Target, an HPt domain-containing protein from a Rhodospirillaceae bacterium: MASEPGPAIDLDHLGIYTQGNRDLELELLTMFLPNAQGYVDAMAEQAEVVHDSEAWWMSAHSLKGVSLGVGAGQLAELAEAAELLRDGAAHRRQEQIAALRSALERVRRFVAELG

Starting binder, an antibody Fv: VH: QVQLVQSGAEVKKPGASVKVSCKASGYTFTDYDISWVRQAPGQGLEWMGWISPKSGYTNYAQKLQGRVTMTTDTSTSTAYMELRSLRSDDTAVYYCARVNQRAFESLDLWGRGTLVTVSS VL: DIQMTQSPSSVSASVGDRVTITCRASQGIFILLAWYQQKPGKAPKLLIYAFFILQSGVPSRFSGSGSGTDFTLTISSLQPEDFATYYCQQSKNIPFTFGGGTKVEIK

Predicted complex (target, then binder):
């Protein structure tokens, strides 16, 4: 019962906004990638903060929102899990960062293959 | 009907506190965060903060940090915003709004507002 | 904090005119911009999110465009019911700041 990761991007969801326009989809996803990377990098800067980190939570929350919006389901799930580490141990935050980076690379490859 | 119903207008003196309620109906309360936004007379909109009913986590605008508390009661689908140590420049209409994360944190449902007047 | 600068602060136009309102962010906000309409005495109403996507029920005469820091709300043919103040809001970083508003007055 290991959960199977969903597609890197749910194109049916994204298609609600783009009406299946592949050029627009690529434009949105190409803008999405560096912004998502920025949120992950900001979280990494907060990984060693002892106690509650509002900045960690804010970056995770923002990443969840943009990921849900473009249909990046795995990133959204991992970002939601990261929100719960607002007051979590540093090693748990570092593990979460690694998972987020891996998921972001899945999206990056997906976008490269669309083009 | 999908709506947010806010408590009625309040008149307060400087130094007092006010607690505004926001009751949600017609949707699953814990699926959306609640944001609070205020508007001083003749002025623009000012974001105050938000609360996640699912987790209880809050985030406040730094200028209000230490004076504001946002809470929820999931059993009544109600969000609350309490502002303490009131000053005359806290006179405003206070709105609650539903945060739609699938629409990029946009505020897709608003209460009608609660006027809080702070005067000596 | 990300500052949101709207221009113009007010505009007076006739029914049928094309009206454009701009919103400039002090730093890049990706696509994380929303537009709200507020009529006197009423709560704001969401018009557009993700800078260009119309909220359900919003007339097609409203449209949004933009890139990174510069965003535009356009009303292609102004109607009497469009008399209102329009606000942009960014949701990139807290505080989720609003623009100062643009009052649209019908001649």
């Amino acid at each position: 019962m290991a959960s199977e990761p969903g597609p890197a991007i749910d194109l049916d969801h994204l298609g609600i906004y783009t009406q299946g326009n592949r050029d627009l989809e690529l434009e949105l996803l190409t803008m999405f990638l560096p912004n998502a990377q920025g949120y992950v990098d900001a979280m990494a800067e907060q990984a060693e903060v002892v106690h509650d980190s509002e900045a960690w939570w804010m970056s995770a929350h923002s990443l969840k929102g943009v990921s849900l919006g473009v249909g990046a389901g795995q990133l959204a799930e991992l970002a939601e899990a990261a929100e719960l580490l607002r007051d979590g141990a540093a090693h748990r935050r570092q593990e979460q960062i690694a998972a987020l980076r891996s998921a972001l690379e899945r999206v990056r490859r997906f976008v490269a293959e669309l083009g | 009907q999908v709506q947010l119903v806010q408590s009625g207008a309040e008149v307060k003196k400087p130094g007092a506190s006010v607690k505004v309620s926001c009751k949600a109906s017609g949707y699953t309360f814990t699926d959306y965060d609640i944001s609070w936004v205020r508007q001083a007379p003749g002025q623009g909109l000012e974001w105050m903060g938000w609360i996640s009913p699912k987790s209880g986590y809050t985030n406040y605008a730094q200028k209000l940090q230490g004076r504001v508390t946002m809470t929820t009661d999931t059993s009544t689908s109600t969000a609350y915003m309490e502002l303490r140590s009131l000053r005359s420049d806290d006179t405003a209409v206070y709105y609650c709004a539903r945060v739609n994360q699938r629409a990029f944190e946009s505020l897709d449902l608003w209460g009608r507002g609660t006027l809080v007047t702070v005067s000596s | 904090d990300i500052q949101m600068t709207q221009s113009p602060s007010s505009v007076s136009a006739s029914v049928g005119d094309r009206v454009t309102i701009t919103c400039r962010a002090s730093q890049g906000i990706f696509i994380l911009l929303a537009w709200y309409q507020q009529k006197p005495g009423k709560a704001p109403k969401l018009l557009i999110y993700a800078f260009f996507i119309l909220q359900s029920g919003v007339p097609s005469r409203f449209s949004g465009s933009g890139s990174g820091t510069d965003f535009t709300l356009t009303i292609s043919s102004l109607q009497p019911e469009d008399f209102a103040t329009y606000y942009c809001q960014q949701s990139k970083n807290i505080p989720f700041t609003f623009g100062g508003g643009t009052k649209v007055e019908i001649k």

The modelled site was almost entirely helical. It included hydrophobic and aromatic residues (Y17, L24, L28, M31, F32, Y39, W57, M58, V66, L68 and V70), the glycines G65 and G69, and polar or charged residues such as N35, E54, H61, K64 and, in a loop, R86. Target residues carry no prefix, whereas H: and L: mark the binder's heavy and light chains. Numbering is sequential along each chain rather than by an antibody scheme.

All structures and binding effects described here were computed, and none was measured. Each round applied its edits to the best design so far, called the template.

## Round 1

The H:Q101H + L:F30N variant was predicted to perform worse against the target than the starting template. The edits placed an imidazole ring in CDR-H3 and replaced an aromatic ring in CDR-L1 with a small amide. Neither design could be placed reliably on the target, so contacts did not explain the decline, and the edits' effects could not be separated. Both were discarded.

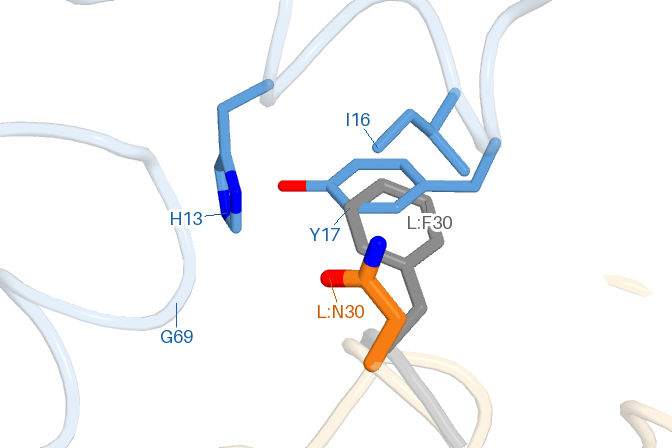
L:F30N is shown near target H13, I16, Y17 and G69, with the old binder laid onto the new pose, the old side chain gray, the new one orange and target residues blue. In every panel, a dashed line is a polar contact in that particular model; the text counts only contacts that most of the models share.

## Round 2

L:K92Q, in CDR-L3, amounted to an upgrade in predicted binding. Whereas the template had no well-defined binding mode, the variant did: L:Q92 hydrogen-bonded to N35 and made a backbone hydrogen bond to Y39. A neutral amide can both donate and accept hydrogen bonds, which plausibly suited this polar spot better than a long, positively charged lysine. The variant became the template.

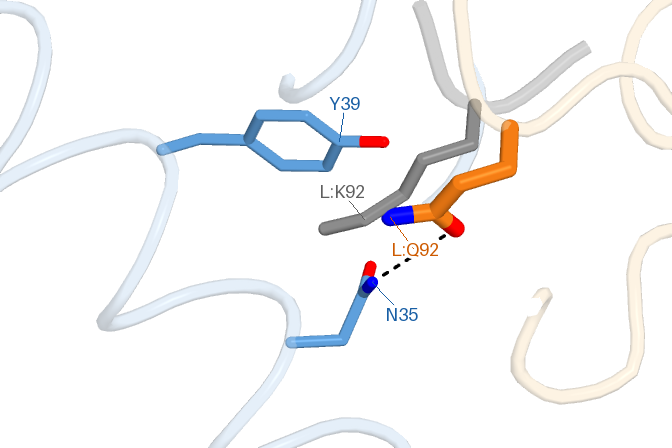
L:K92Q is shown with target N35 and Y39.

## Round 3

When binding was computed for L:F30Q, the variant bound far less strongly than the template. The L:F30 ring had rested against M31, F32 and N35, and with glutamine the complex could no longer be modelled with confidence. A flexible polar side chain was probably a poor substitute against methionine and phenylalanine. L:F30 was retained.

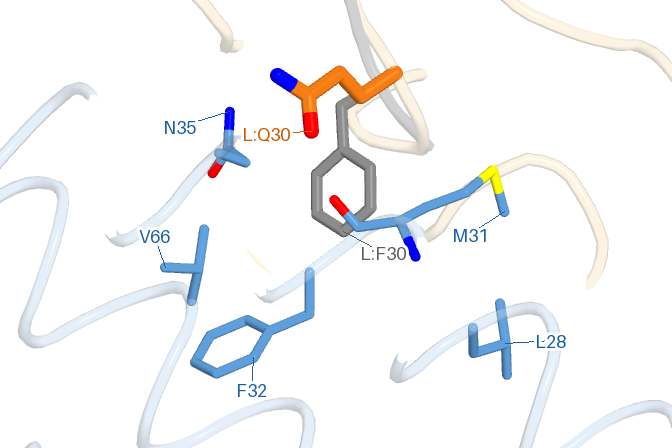
L:F30Q is shown with target L28, M31, F32, N35 and V66, with the variant laid onto the earlier design's pose.

## Round 4

The L:I94P variant was a stronger predicted binder than the template. In CDR-L3, the isoleucine had lain against M58, while the proline made no persistent target contact at this stage, so direct contacts did not account for the gain. Proline restricts the backbone and may have favored a useful loop conformation. The edit was carried forward.

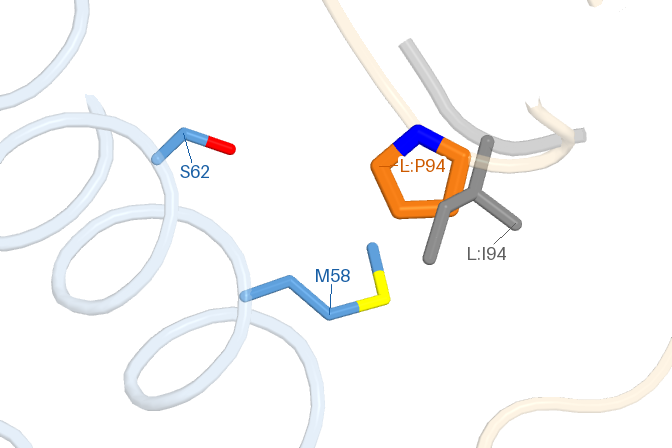
L:I94P is shown with target M58 and S62.

## Round 5

H:Y57H, in CDR-H2, left predicted affinity lower. Tyrosine had packed against W57 and R86, but histidine kept only W57, and the hydrogen bond from H:Q101 to K64 was also lost. The smaller, more polar ring may have covered the tryptophan and arginine surfaces less effectively. The template was unchanged.

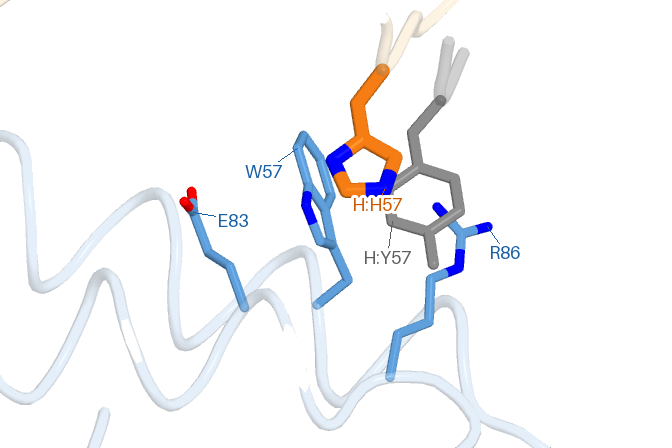
H:Y57H is shown with target W57, E83 and R86.

## Round 6

The L:Q92D edit reduced modelled affinity. Glutamine had hydrogen-bonded to N35 and Y39, with a backbone hydrogen bond to Y39 as well, whereas aspartate retained only a side-chain bond to Y39. Elsewhere, H:Q101 lost its bond to the H61 backbone and its packing against G65. Aspartate is shorter and charged, and lacks the amide's donor group, any of which could explain the loss of N35. The edit was dropped.

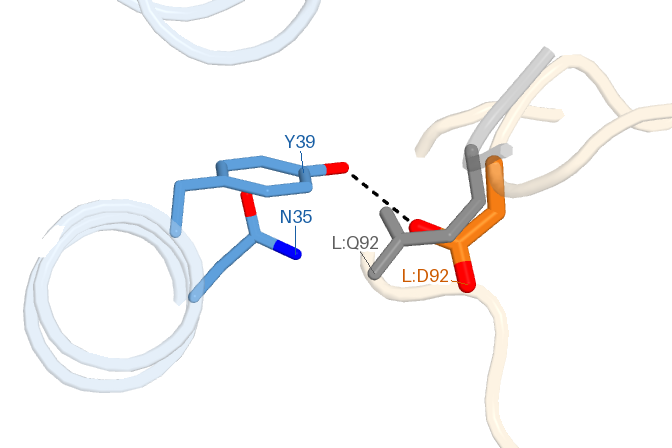
L:Q92D is shown with target N35 and Y39.

## Round 7

The L:F52Y + L:I53T variant performed far worse than the template in the predictions. In CDR-L2, L:F52 had contacted Y17 and L24, and L:I53 had also leaned on Y17. The variant had no reliable placement. Both edits introduced a hydroxyl against a largely nonpolar surface, where burial without a partner is probably costly, but this round could not apportion the loss. Neither was kept.

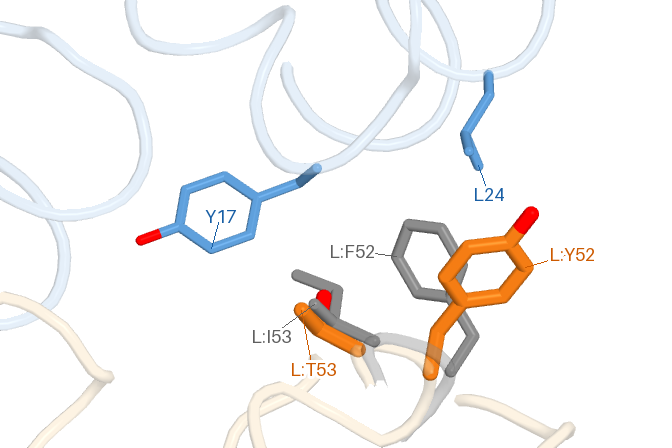
L:F52Y + L:I53T is shown with target Y17 and L24.

## Round 8

H:E105S, in CDR-H3, registered as an upgrade to computed binding. Glutamate had only grazed H61 and G65, and serine had no lasting target contact. H:Q101 also stopped packing against K64, so the contacts offered no clear explanation. One possibility is that serine avoided the cost of stripping water from a carboxylate that formed no salt bridge with the target. The edit entered the template.

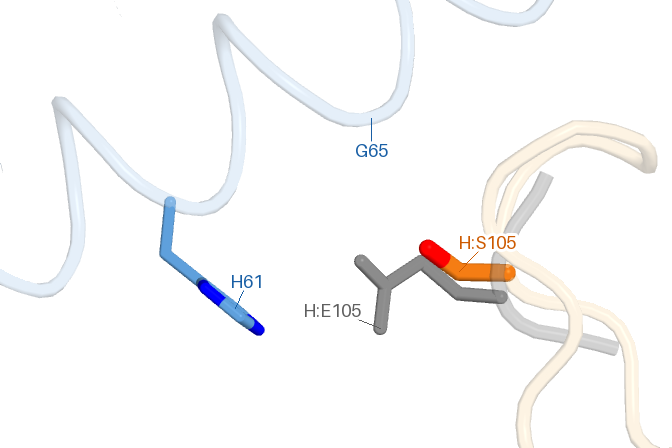
H:E105S is shown with target H61 and G65.

## Round 9

Assessed alone, L:I53T gave a variant expected to bind less strongly than the template. Threonine still lay against Y17, as isoleucine had, and L:F52 gained a contact with that ring. The decline may therefore have reflected poorer packing by a smaller, more polar side chain. It was milder than in round 7, although the templates differed. L:I53 was retained.

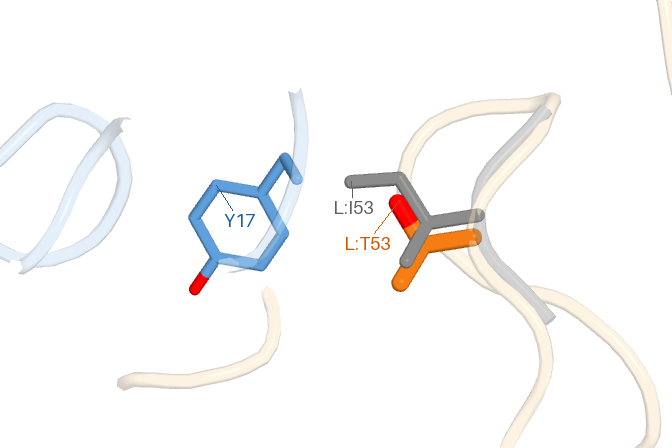
L:I53T is shown with target Y17.

## Round 10

The H:Y57H + L:Q92F variant was modelled as a far weaker binder than the template. This time histidine kept the packing against W57 and R86 and added a hydrogen bond to R86. L:F92 merely brushed N35, Y39 and S62, and glutamine's hydrogen bonds to N35 and Y39 were gone. Their loss plausibly contributed, since a phenyl ring cannot replace an amide's bonding, but the paired edits left individual effects unresolved. Both were discarded.

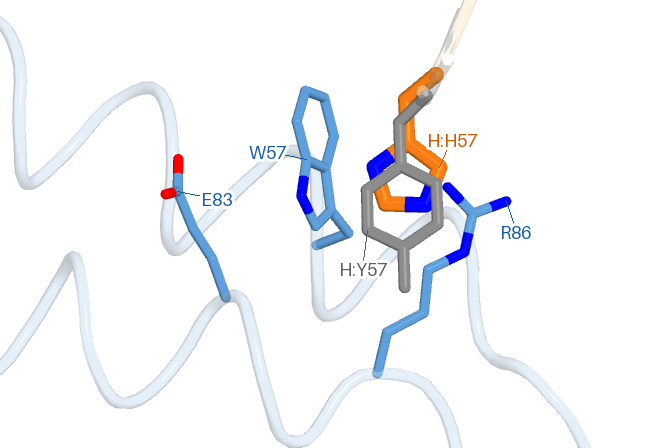
H:Y57H is shown beside target W57, E83 and R86.

## Round 11

H:F104Y, in CDR-H3, left computed affinity much lower. Phenylalanine had nestled against Y17, G69 and V70. Tyrosine hydrogen-bonded to the backbone of G69 and V70 but packed only against G69, and the salt bridge from H:K54 to E80 disappeared. Accommodating the hydroxyl probably shifted the ring out of a close hydrophobic fit, for which the new bonds did not compensate. H:F104 stayed.

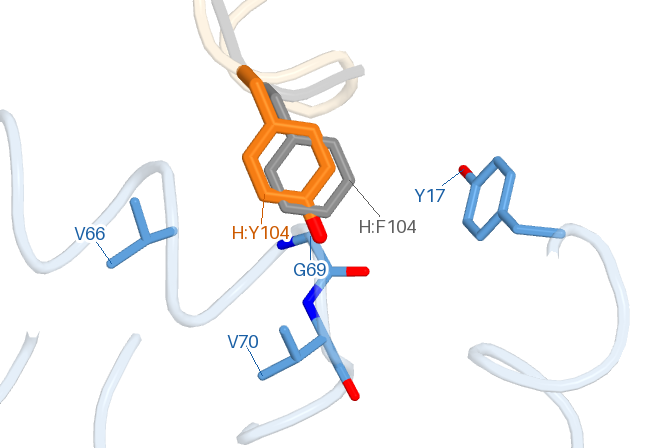
H:F104Y is shown with target Y17, V66, G69 and V70.

## Round 12

H:Y57H, applied alone to the template now carrying H:E105S, reduced predicted affinity. Histidine preserved tyrosine's packing partners, W57 and R86, and gained a hydrogen bond to R86. Losing R86, as in round 5, was thus not necessary for a decline, and a preference for the larger ring better fitted all the histidine variants. The steeper fall in round 10, from this same template, suggested an added cost from L:Q92F. H:Y57 was kept.

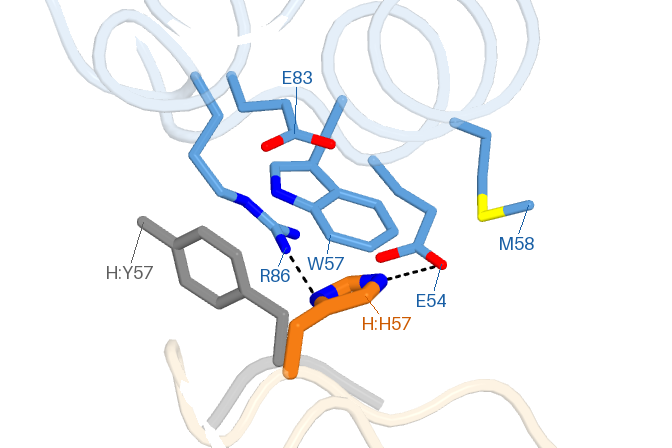
H:Y57H is shown with target E54, W57, M58, E83 and R86.

## Round 13

The H:K54Q + L:F51Y variant was predicted to perform better than the template. In CDR-H2, lysine's salt bridge to E80 gave way to a glutamine with no consistent target contact. In CDR-L2, L:F51 had had no stable partner, whereas tyrosine lightly touched L28. These contacts did not explain the gain, and neither edit was tested alone, although exposed salt bridges often contribute little. Both edits were carried forward.

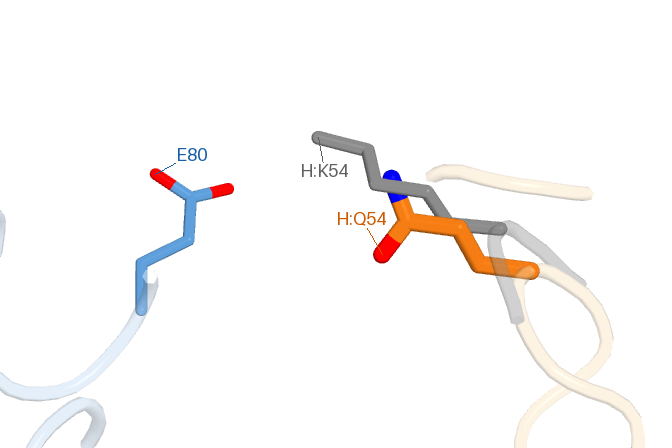
H:K54Q is shown with target E80.

## Round 14

L:P95R, in CDR-L3, was a large downgrade to predicted binding. Proline had made no sustained target contact, while arginine formed a salt bridge with E54, and H:W50 gained packing against W57. However, H:N59 lost its hydrogen bond to E54, and both H:N59 and L:F96 lost contact with M58. Arginine may have displaced H:N59, or removing proline may have reshaped the loop. The edit was dropped.

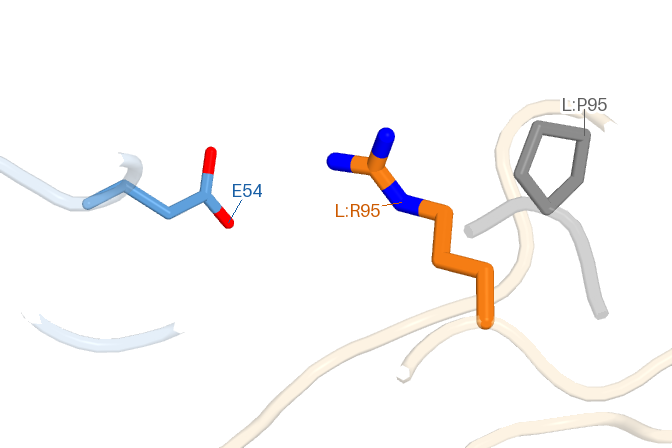
L:P95R is shown with target E54.

## The resulting design

The overall best design came from round 13: VH: QVQLVQSGAEVKKPGASVKVSCKASGYTFTDYDISWVRQAPGQGLEWMGWISPQSGYTNYAQKLQGRVTMTTDTSTSTAYMELRSLRSDDTAVYYCARVNQRAFSSLDLWGRGTLVTVSS VL: DIQMTQSPSSVSASVGDRVTITCRASQGIFILLAWYQQKPGKAPKLLIYAYFILQSGVPSRFSGSGSGTDFTLTISSLQPEDFATYYCQQSQNPPFTFGGGTKVEIK

It carried H:K54Q + H:E105S + L:F51Y + L:K92Q + L:I94P and was predicted to bind far better than the start, with moderate confidence in its modelled interface.

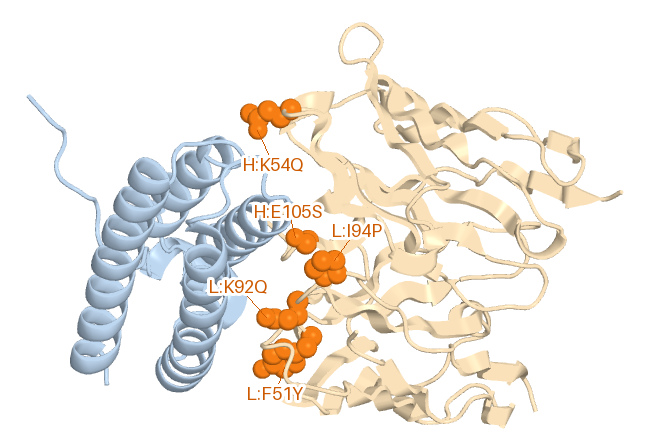
The whole final complex is shown with the target pale blue, the binder pale orange and side chains that differ from the start as orange spheres.

## What the predictions favored

The predictions favored nonpolar side chains against the target's hydrophobic helical surface. In the final model, H:F104 covered Y17, V66, G69 and V70, L:F30 met M31, F32, N35 and V66, and L:I53 lay against Y17. L:F52 contacted L24 and L28, but was edited only as part of a pair. Elsewhere, tyrosine was preferred to histidine at H:57, against W57 and R86, and a neutral amide was preferred at L:92, beside N35 and Y39.

Several unedited positions completed the interface, so their preferences remained untested. H:D33, H:W50 and H:Q101 surrounded H61, with H:Q101 otherwise edited only in a discarded pair. H:N59 bonded to E54 and, with L:F96, joined the introduced L:P94 around M58. H:R102, L:I31, L:L32 and L:Y49 added packing.

The predictions also favored prolines at L:94 and L:95 and a small neutral residue at H:105. They disfavored added polarity at the hydrophobic contacts, charge or a phenyl ring at L:92, and new hydrogen bonds or salt bridges gained at the expense of existing packing.